User: An arginine projects from a target strand at this site, meeting a binder glutamate beside a run of paired backbones. The target is the lipopolysaccharide export protein LptA, or possibly one domain of it, from unclassified Gammaproteobacteria.

Target sequence: MQPALALTTDSAQDIEIVANTSEIDDRKNITIFTGQVIVTQGSIHITGDKMTVYYNDQNDIDTLVMEGNPATYRQLPDASAVHDEARARRMEYQKTKNLIILIEQAQVKQASGSLSGQRIEYDTALSRVRATSAPAGKEAEPKEGERVKIVIPAPPH

Starting minibinder: SNEDMLDEVKRMMAEFLFKAGISSDLLEDAEIKFDKENNMFIIYFFGEVESPMSFEEFRKRLEELL

Computed backbone of the complex, before any changes:
């Protein structure tokens, strides 16, 4: 069992959002940030072209969607000199479902290795990771980015 | 040998996928490469994988099979 000290340090910091424009649509219960969107909280740094915040009927945040080419995430865990990084064309944080979803050209990098796929789901309540390839094509040779890719360190000599 | 180490990675992947409920048939289609410059195994496959363990747990299992 590992302590979660890294997350408590970042979660105590102020959240800042910077974007070129923002729009609130009360009818749809959303807020849209557009243009060079940057979200920071402590060591957490998230970027993209457009971020949509969806609220539930109680006006609590339900889902955050960041889109970019790519959208990016990085964080320096408290006990690490190496950032955790993620990227995808679209990132969804579905708070009420305890899901973080990376969609299209998805990649997660940690000090211990990396995982890539068309879709990566992380269930935060169960600590489960699910990675999915694009559908297999009809050609004999797979195209770059179609498969799940796992990169891990080999044992030393 | 590098071939012996690649066979061990395939076996570790088989155990990982079996625990995640993935059939051994998908392992037959997996491609495993060794990146000598960075001392990394690279594993490609079509389909999906689900695991209750993190990448760190998978890496630790690889080290235990030394």
């Amino acid at each position: 069992m590992q302590p979660a000290l890294a997350l408590t340090t970042d979660s105590a910091q102020d959240i800042e959002i910077v974007a070129n424009t923002s729009e609130i649509d009360d009818r749809k219960n959303i807020t849209i940030f557009t243009g060079q969107v940057i979200v920071t909280q402590g060591s957490i740094h998230i970027t993209g072209d457009k971020m949509t915040v969806y609220y539930n009927d109680q006006n609590d945040i339900d889902t955050l969607v960041m889109e970019g080419n790519p959208a990016t995430y990085r964080q320096l865990p408290d006990a690490s000199a190496v950032h955790d990084e993620a990227r995808a064309r679209r990132m969804e944080y579905q708070k009420t479902k305890n899901l973080i979803i990376l969609i299209e050209q998805a990649q997660v990098k940690q000090a211990s290795g990396s995982l890539s796929g068309q879709r990566i789901e992380y269930d935060t309540a169960l600590s489960r990771v699910r990675a999915t390839s694009a559908p297999a094509g009809k050609e004999a040779e797979p195209k770059e980015g179609e498969r799940v890719k796992i990169v891990i360190p080999a044992p030393p000599h | 040998s590098n071939e012996d180490m690649l066979d061990e990675v395939k076996r570790m992947m088989a155990e990982f996928l079996f625990k995640a409920g993935i059939s051994s048939d998908l392992l037959e289609d997996a491609e495993i490469k060794f990146d000598k410059e960075n001392n990394m195994f690279i594993i490609y496959f079509f389909g999906e994988v689900e695991s209750p363990m993190s990448f760190e747990e998978f890496r630790k299992r690889l080290e235990e099979l030394l």

How do they fit together?

Reply: That arginine is Arg130, and its partner is Glu48. Residues numbered above 100 belong to the target here, and the rest to the binder. Binder residues 39 to 45 pair with the target stretch from Val148 to Ala154, residues 47 to 51 pair with Val129 to Ser133, and a binder helix rests against Ser112, Leu115 and Ile152. Every structure and outcome here is a computed prediction, with no binding measurements behind it.

User: The starting design is the current lead. Its Phe45 lies against Val148 and Ile150. What does mutating it to Leu do?

Reply: Predicted affinity decreases. Leu keeps the backbone hydrogen bond to Val148 but loses both side-chain contacts, and Leu62 slips off Ile152. In this setting, the smaller side chain may leave the interface underfilled.

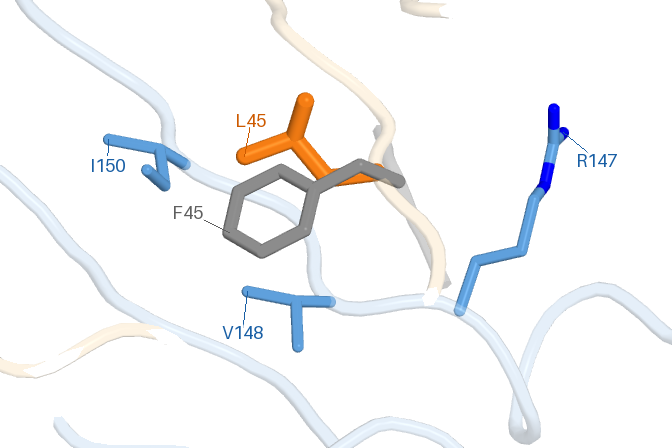
Phe45 to Leu near Val148 and Ile150, with the old side chain gray, the new one orange and target residues blue. Throughout, dashed lines are the polar contacts of just the one model drawn; only those that persist from model to model count as bonds in the text.

User: Met40 covers Val151, Ile152 and Pro153. What about Met40 to Ala?

Reply: The score is essentially unchanged, so the current lead stays. Ala only grazes those residues, suggesting that Met's packing adds little here.

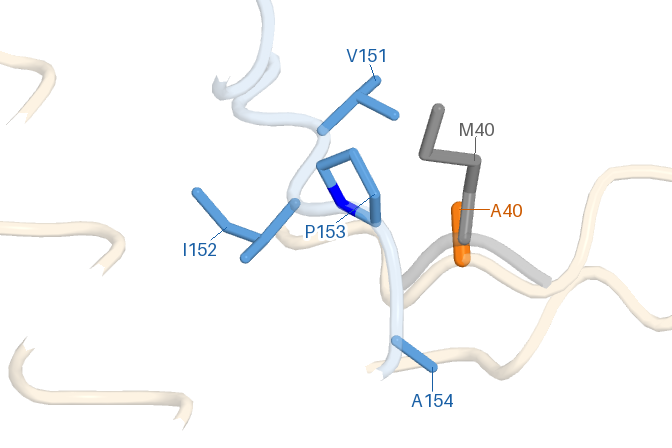
Met40 to Ala beside Val151, Ile152 and Pro153.

User: And Phe46 to Asp? The ring touches Pro135, Ala136, Pro142, Glu146 and Arg147.

Reply: That design is inferior by the score. Asp forms a salt bridge with Arg147 but gives up the ring's packing. An exposed charge pair probably cannot repay the loss of nonpolar contact.

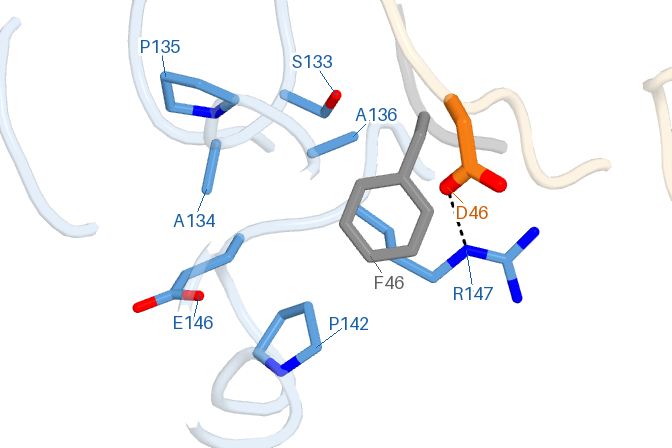
Phe46 to Asp among Pro135, Pro142, Glu146 and Arg147.

User: Asn39 hydrogen-bonds to the Ala154 backbone, and Tyr44 rests on Arg147 and Lys149. How does Asn39 to Ile with Tyr44 to Leu fare?

Reply: Predicted affinity drops. Ile keeps the strand pairing and touches Ala154, but cannot make Asn's side-chain hydrogen bond. Leu still reaches both basic residues, without an aromatic face to offer them. Either change could be responsible.

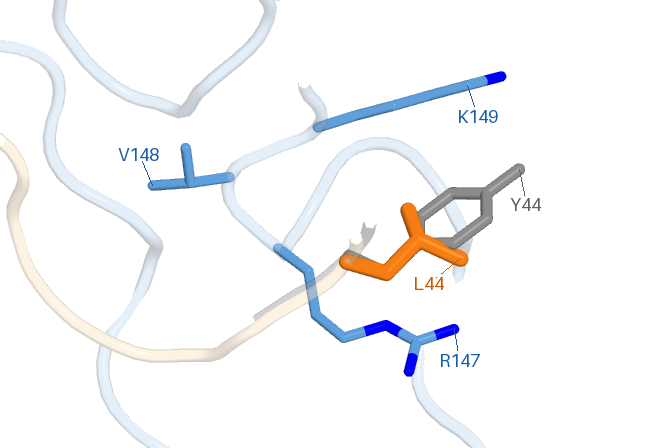
Tyr44 to Leu beside Arg147 and Lys149.

User: Phe34 touches Ala154. What happens with Phe34 to Tyr?

Reply: Predicted affinity holds about level, and Phe stays. Tyr makes only faint contact with Ala154 while Asn39 settles against it, so this position seems peripheral.

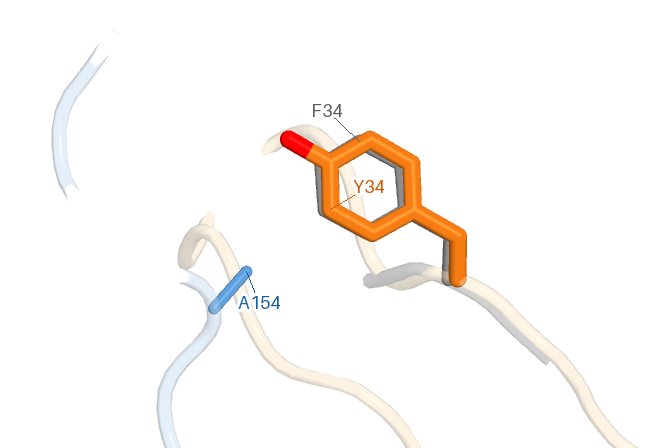
Phe34 to Tyr near Ala154.

User: In the helix, Arg59 leans on Ser112. What about Arg59 to Asn?

Reply: Predicted affinity increases, and this becomes the current lead. Asn hydrogen-bonds to the Ser112 backbone, while Phe55 gains contact with Ser112, Val49 with Val148 and Glu63 with Pro155. Phe45 and Phe46 shed some packing. A short amide plausibly suits this target loop better than a long, flexible cation.

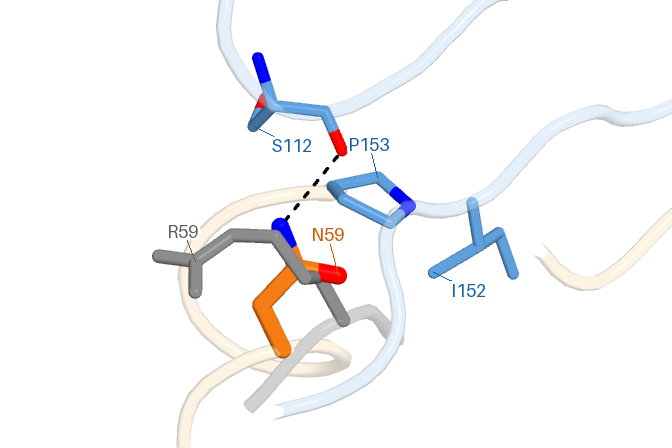
Arg59 to Asn with Ser112, Ile152 and Pro153.

User: Asp7 has no consistent target contact. Does Asp7 to Glu matter?

Reply: It makes no real difference to the score and is not kept. Glu preserves the charge and also stays clear of the target.

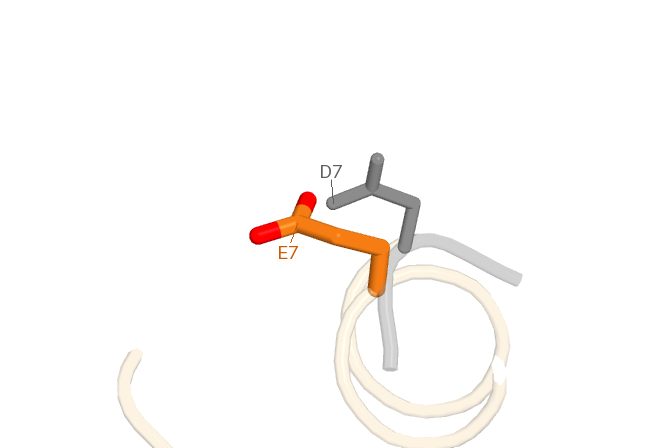
Asp7 to Glu, with no target residue near enough to show.

User: Glu48 lies along Arg130 and forms a salt bridge with it. What does Glu48 to Ile do?

Reply: By the score, it is inferior. Ile contacts Arg130 and Thr132 but cannot pair with a charge, and Glu50 also loses a salt bridge to Arg130. Leaving that arginine uncompensated is the likely cost.

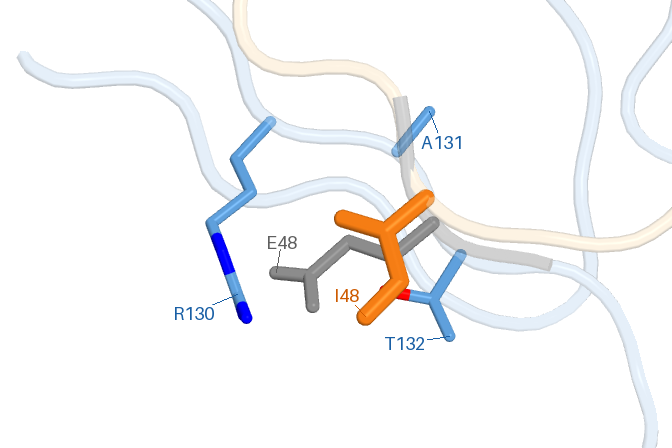
Glu48 to Ile beside Arg130 and Thr132.

User: Phe46 now touches just Arg147, and Ser51 pairs with and rests on Val129. What about Phe46 to Leu plus Ser51 to Met?

Reply: This design is superior by the score, so both mutations enter the current lead. Met keeps the backbone pairing and reaches across Leu115, Val129 and Ile150. Leu46 only brushes Ser133 and Arg147, and Phe45 regains Val148. Filling that hydrophobic patch is an attractive explanation, though neither mutation is tested alone.

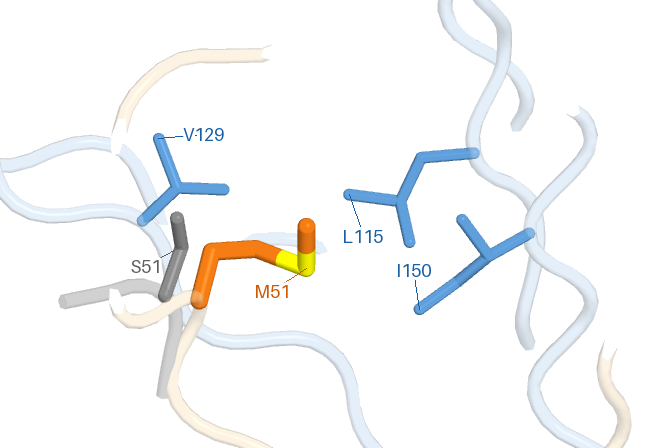
Ser51 to Met among Leu115, Val129 and Ile150.

User: Met40 currently touches Val151 and Pro153. How about Met40 to Trp?

Reply: Predicted affinity falls. Trp holds only Val151, while Phe45 loses Val148 and Met51 loses Ile150. Since Ala alone is tolerated, the trouble is probably bulk disturbing the neighboring packing.

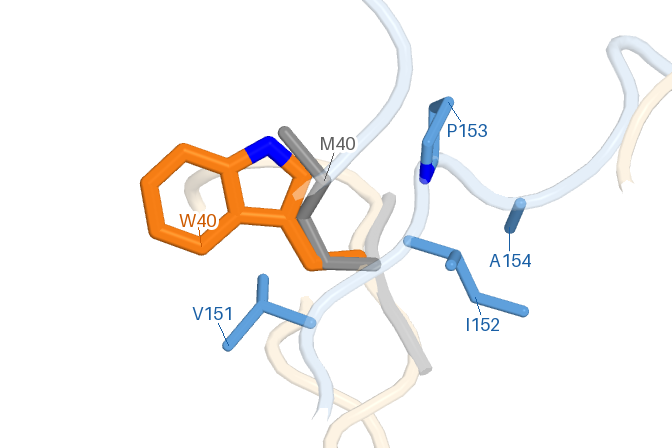
Met40 to Trp near Val151 and Pro153.

User: The binder's terminal Leu66 sits on Pro155. What follows from Leu66 to Lys?

Reply: Predicted affinity decreases sharply. Lys finds no lasting contact, and Met51 comes away from Val129 and Ile150. A nonpolar contact with the proline ring may help seat the whole binder.

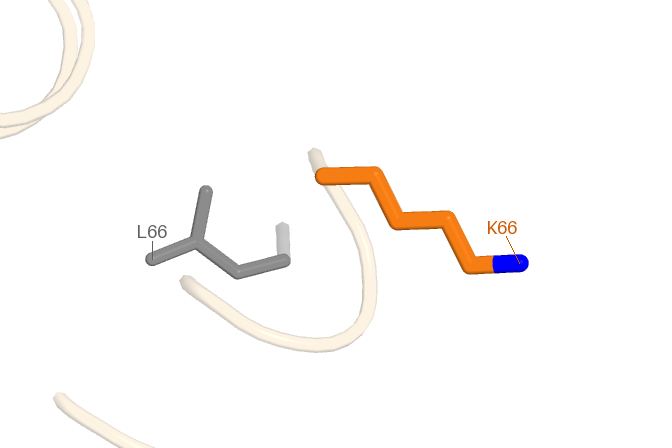
Leu66 to Lys, with the old binder overlaid on the new pose and no target residue close enough to show.

User: Take Glu48 to Gln with Glu63 to Lys. The first glutamate pairs with Arg130, and the second touches Pro155.

Reply: The combination is inferior by the score. Gln stays against Arg130 without the salt bridge, Lys just skims Ile152 and Pro153, and Phe45 and Met51 each lose a contact. The missing charge pair may matter, but the two effects cannot be separated.

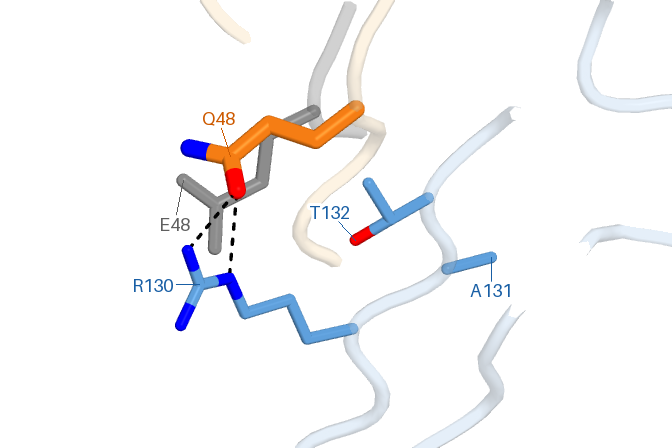
Glu48 to Gln beside Arg130 and Thr132.

User: Asn39 hydrogen-bonds to the backbone at Ala154 and Pro155, and Glu63 rests on Pro155. What about Asn39 to Lys with Glu63 to Ala?

Reply: There is a large decrease in predicted affinity. Lys retains only the strand pairing, and Ala hardly reaches Pro155. Met51, Phe55 and Phe58 lose contacts too, although Asn59 and Leu62 pick up Ile152. Weakening two holds on the same target segment may shift the binder.

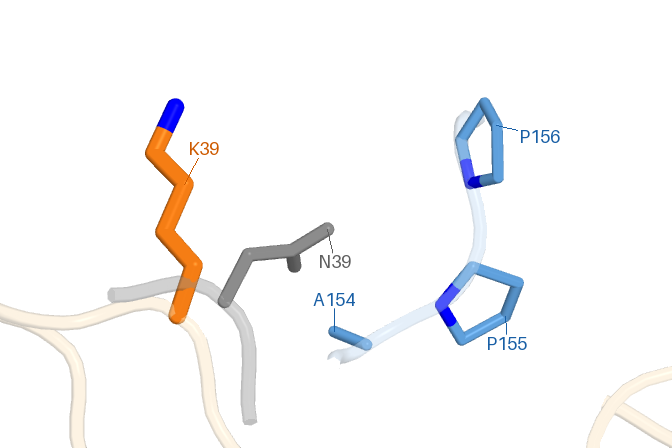
Asn39 to Lys near Ala154, Pro155 and Pro156.

User: Phe55 spans Ser112 through Leu115. What if Phe55 to Leu accompanies Glu48 to Phe at the Arg130 salt bridge?

Reply: Predicted affinity goes down. Phe48 touches Arg130 with no charge to offer, and Leu55 covers only Gly113 and Ser114. A new backbone hydrogen bond from Ser54 to Ser127 apparently does not compensate. Both mutations could contribute.

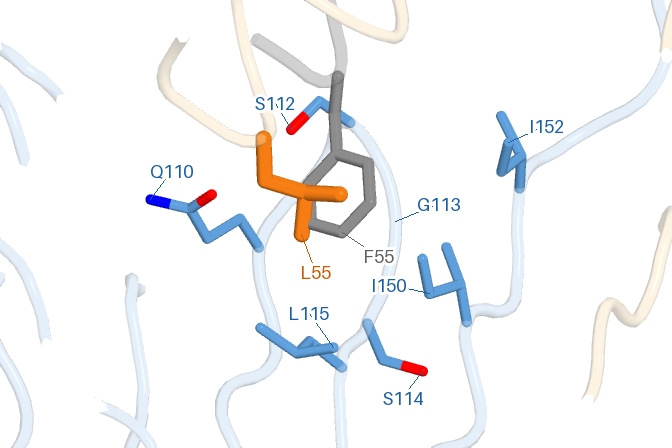
Phe55 to Leu beside Ser112, Gly113, Ser114 and Leu115.

User: And Glu48 to Tyr alone, again replacing the partner of Arg130?

Reply: It is far inferior by the score. Tyr lies on Thr132 and loses Arg130 altogether. Every design that replaces Glu48 fares worse, which points to a need for the negative charge.

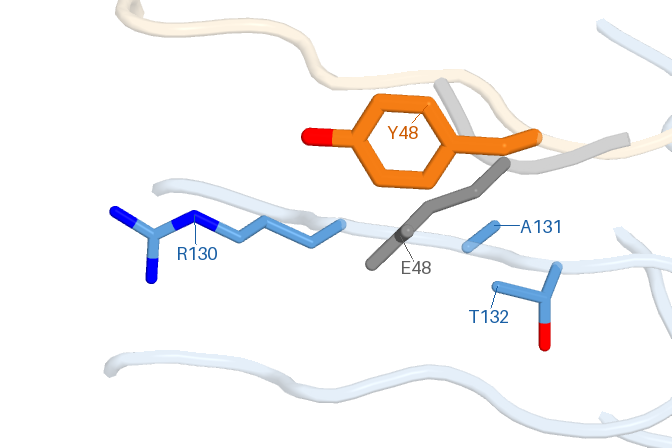
Glu48 to Tyr near Arg130 and Thr132.

User: Glu50 forms a salt bridge with Arg128 and touches Arg130. What does Glu50 to Tyr give?

Reply: A decrease in predicted affinity. Tyr hydrogen-bonds to Arg128 and lies against both arginines, but Met51 next door loses its packing on Val129 and Ile150. A neutral ring seems a poor substitute for an acid on this basic surface.

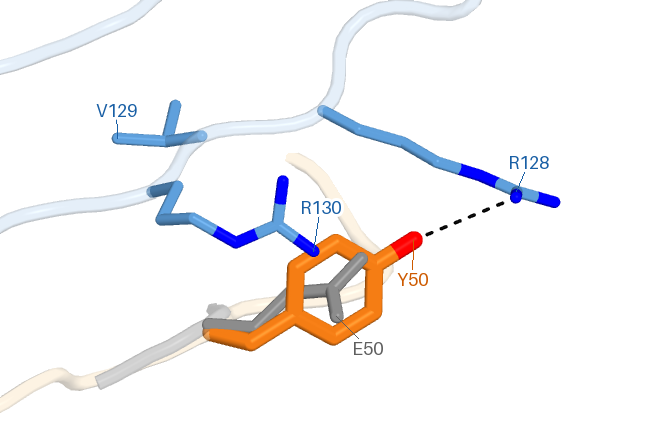
Glu50 to Tyr with Arg128 and Arg130.

User: Leu62 now rests on Pro155. What about its isomer, Leu62 to Ile?

Reply: Ile is inferior by the score and has no persistent target contact. Branching nearer the backbone probably shortens its reach toward the proline.

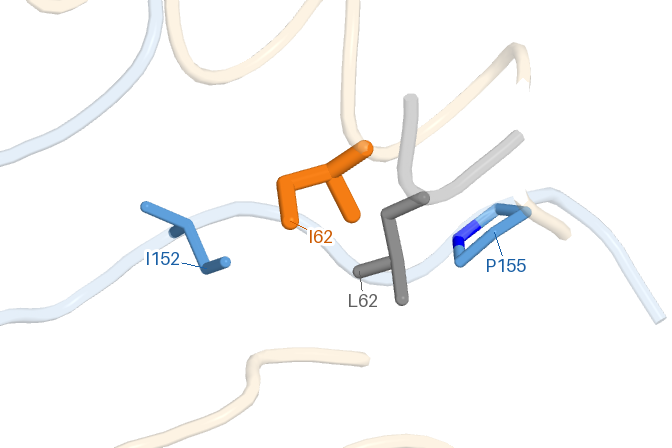
Leu62 to Ile near Ile152 and Pro155.

User: Phe45 still lies against Val148 and Ile150. How does Phe45 to Leu fare in the current lead?

Reply: This time predicted affinity increases, and the mutation is kept. Leu again retains only the backbone bond to Val148, but Ile43 gains contact with Ile150. The contacts do not fully explain the reversal. Perhaps Met51, now also on Ile150, makes the large ring unnecessary, though positions 46 and 59 have changed too.

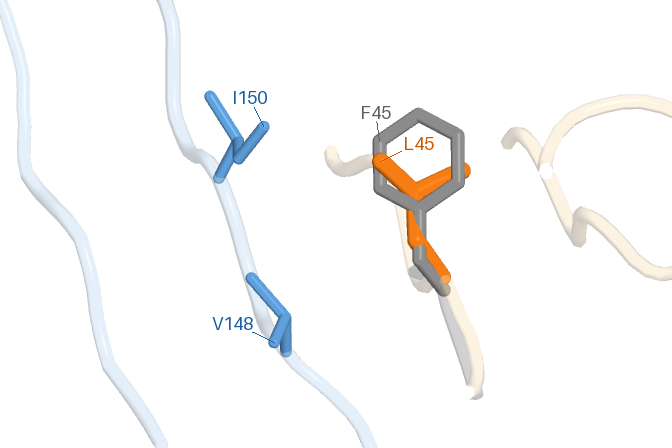
Phe45 to Leu beside Val148 and Ile150.

User: Met40 now touches only Val151, and Pro52 has no stable target contact. What about Met40 to Ala with Pro52 to Asn?

Reply: Predicted affinity falls steeply. Ala skims Val151 through Ala154, Asn scarcely meets Arg128, and Met51 loses its packing on Val129 and Ile150. Proline's rigidity may hold Met51 in place. The earlier neutral result for Ala40 fits that idea, but comes from a different background.

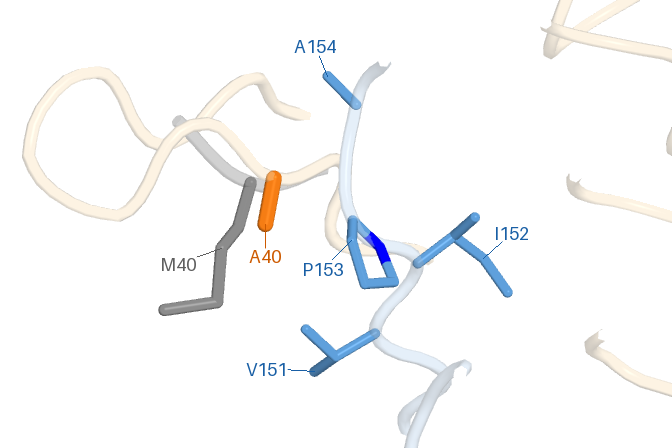
Met40 to Ala near Val151, Ile152, Pro153 and Ala154.

User: Which design is best overall?

Reply: The one carrying Phe45 to Leu, Phe46 to Leu, Ser51 to Met and Arg59 to Asn. It is far superior to the start by the score, and its interface is predicted with confidence.

Final sequence: SNEDMLDEVKRMMAEFLFKAGISSDLLEDAEIKFDKENNMFIIYLLGEVEMPMSFEEFNKRLEELL

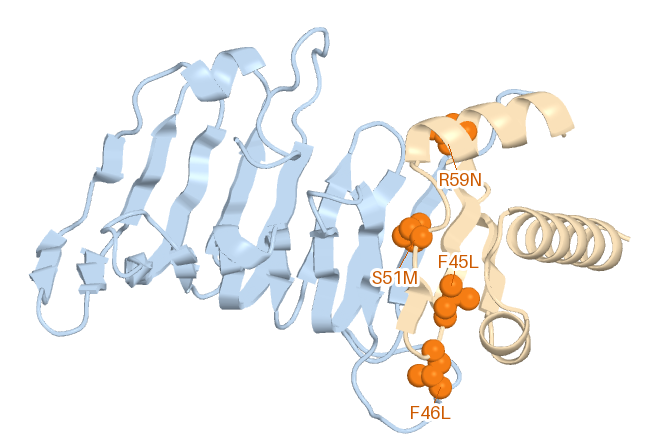
The final complex, with the target pale blue, the binder pale orange and the mutated side chains as orange spheres.

User: What does this target want from a binder?

Reply: The predictions favor backbone pairing on two fronts, through binder residues 39, 41, 43 and 45 and through 47, 49 and 51. They favor acids at 48 and 50, facing Arg130 and Arg128, and a short amide at 59 for the Ser112 backbone. Leu62 and Leu66 supply nonpolar cover for Pro155.

From combined mutations, and so less certainly, they favor Met51 on Leu115, Val129 and Ile150, with Pro52 beside it and Phe55 nearby. The same caution applies to Asn39 at Ala154, Tyr44 over Arg147 and Lys149, and Glu63 at Pro155. Position 45 depends on its surroundings, with Leu preferred only in the later background.

The changes to avoid, according to the predictions, are neutral replacements for either arginine-facing acid, Trp at 40, Asp at 46, Ile at 62 and Lys at 66. Loss of Met51's contact with Ile150 also recurs among the inferior designs, making that packing worth preserving.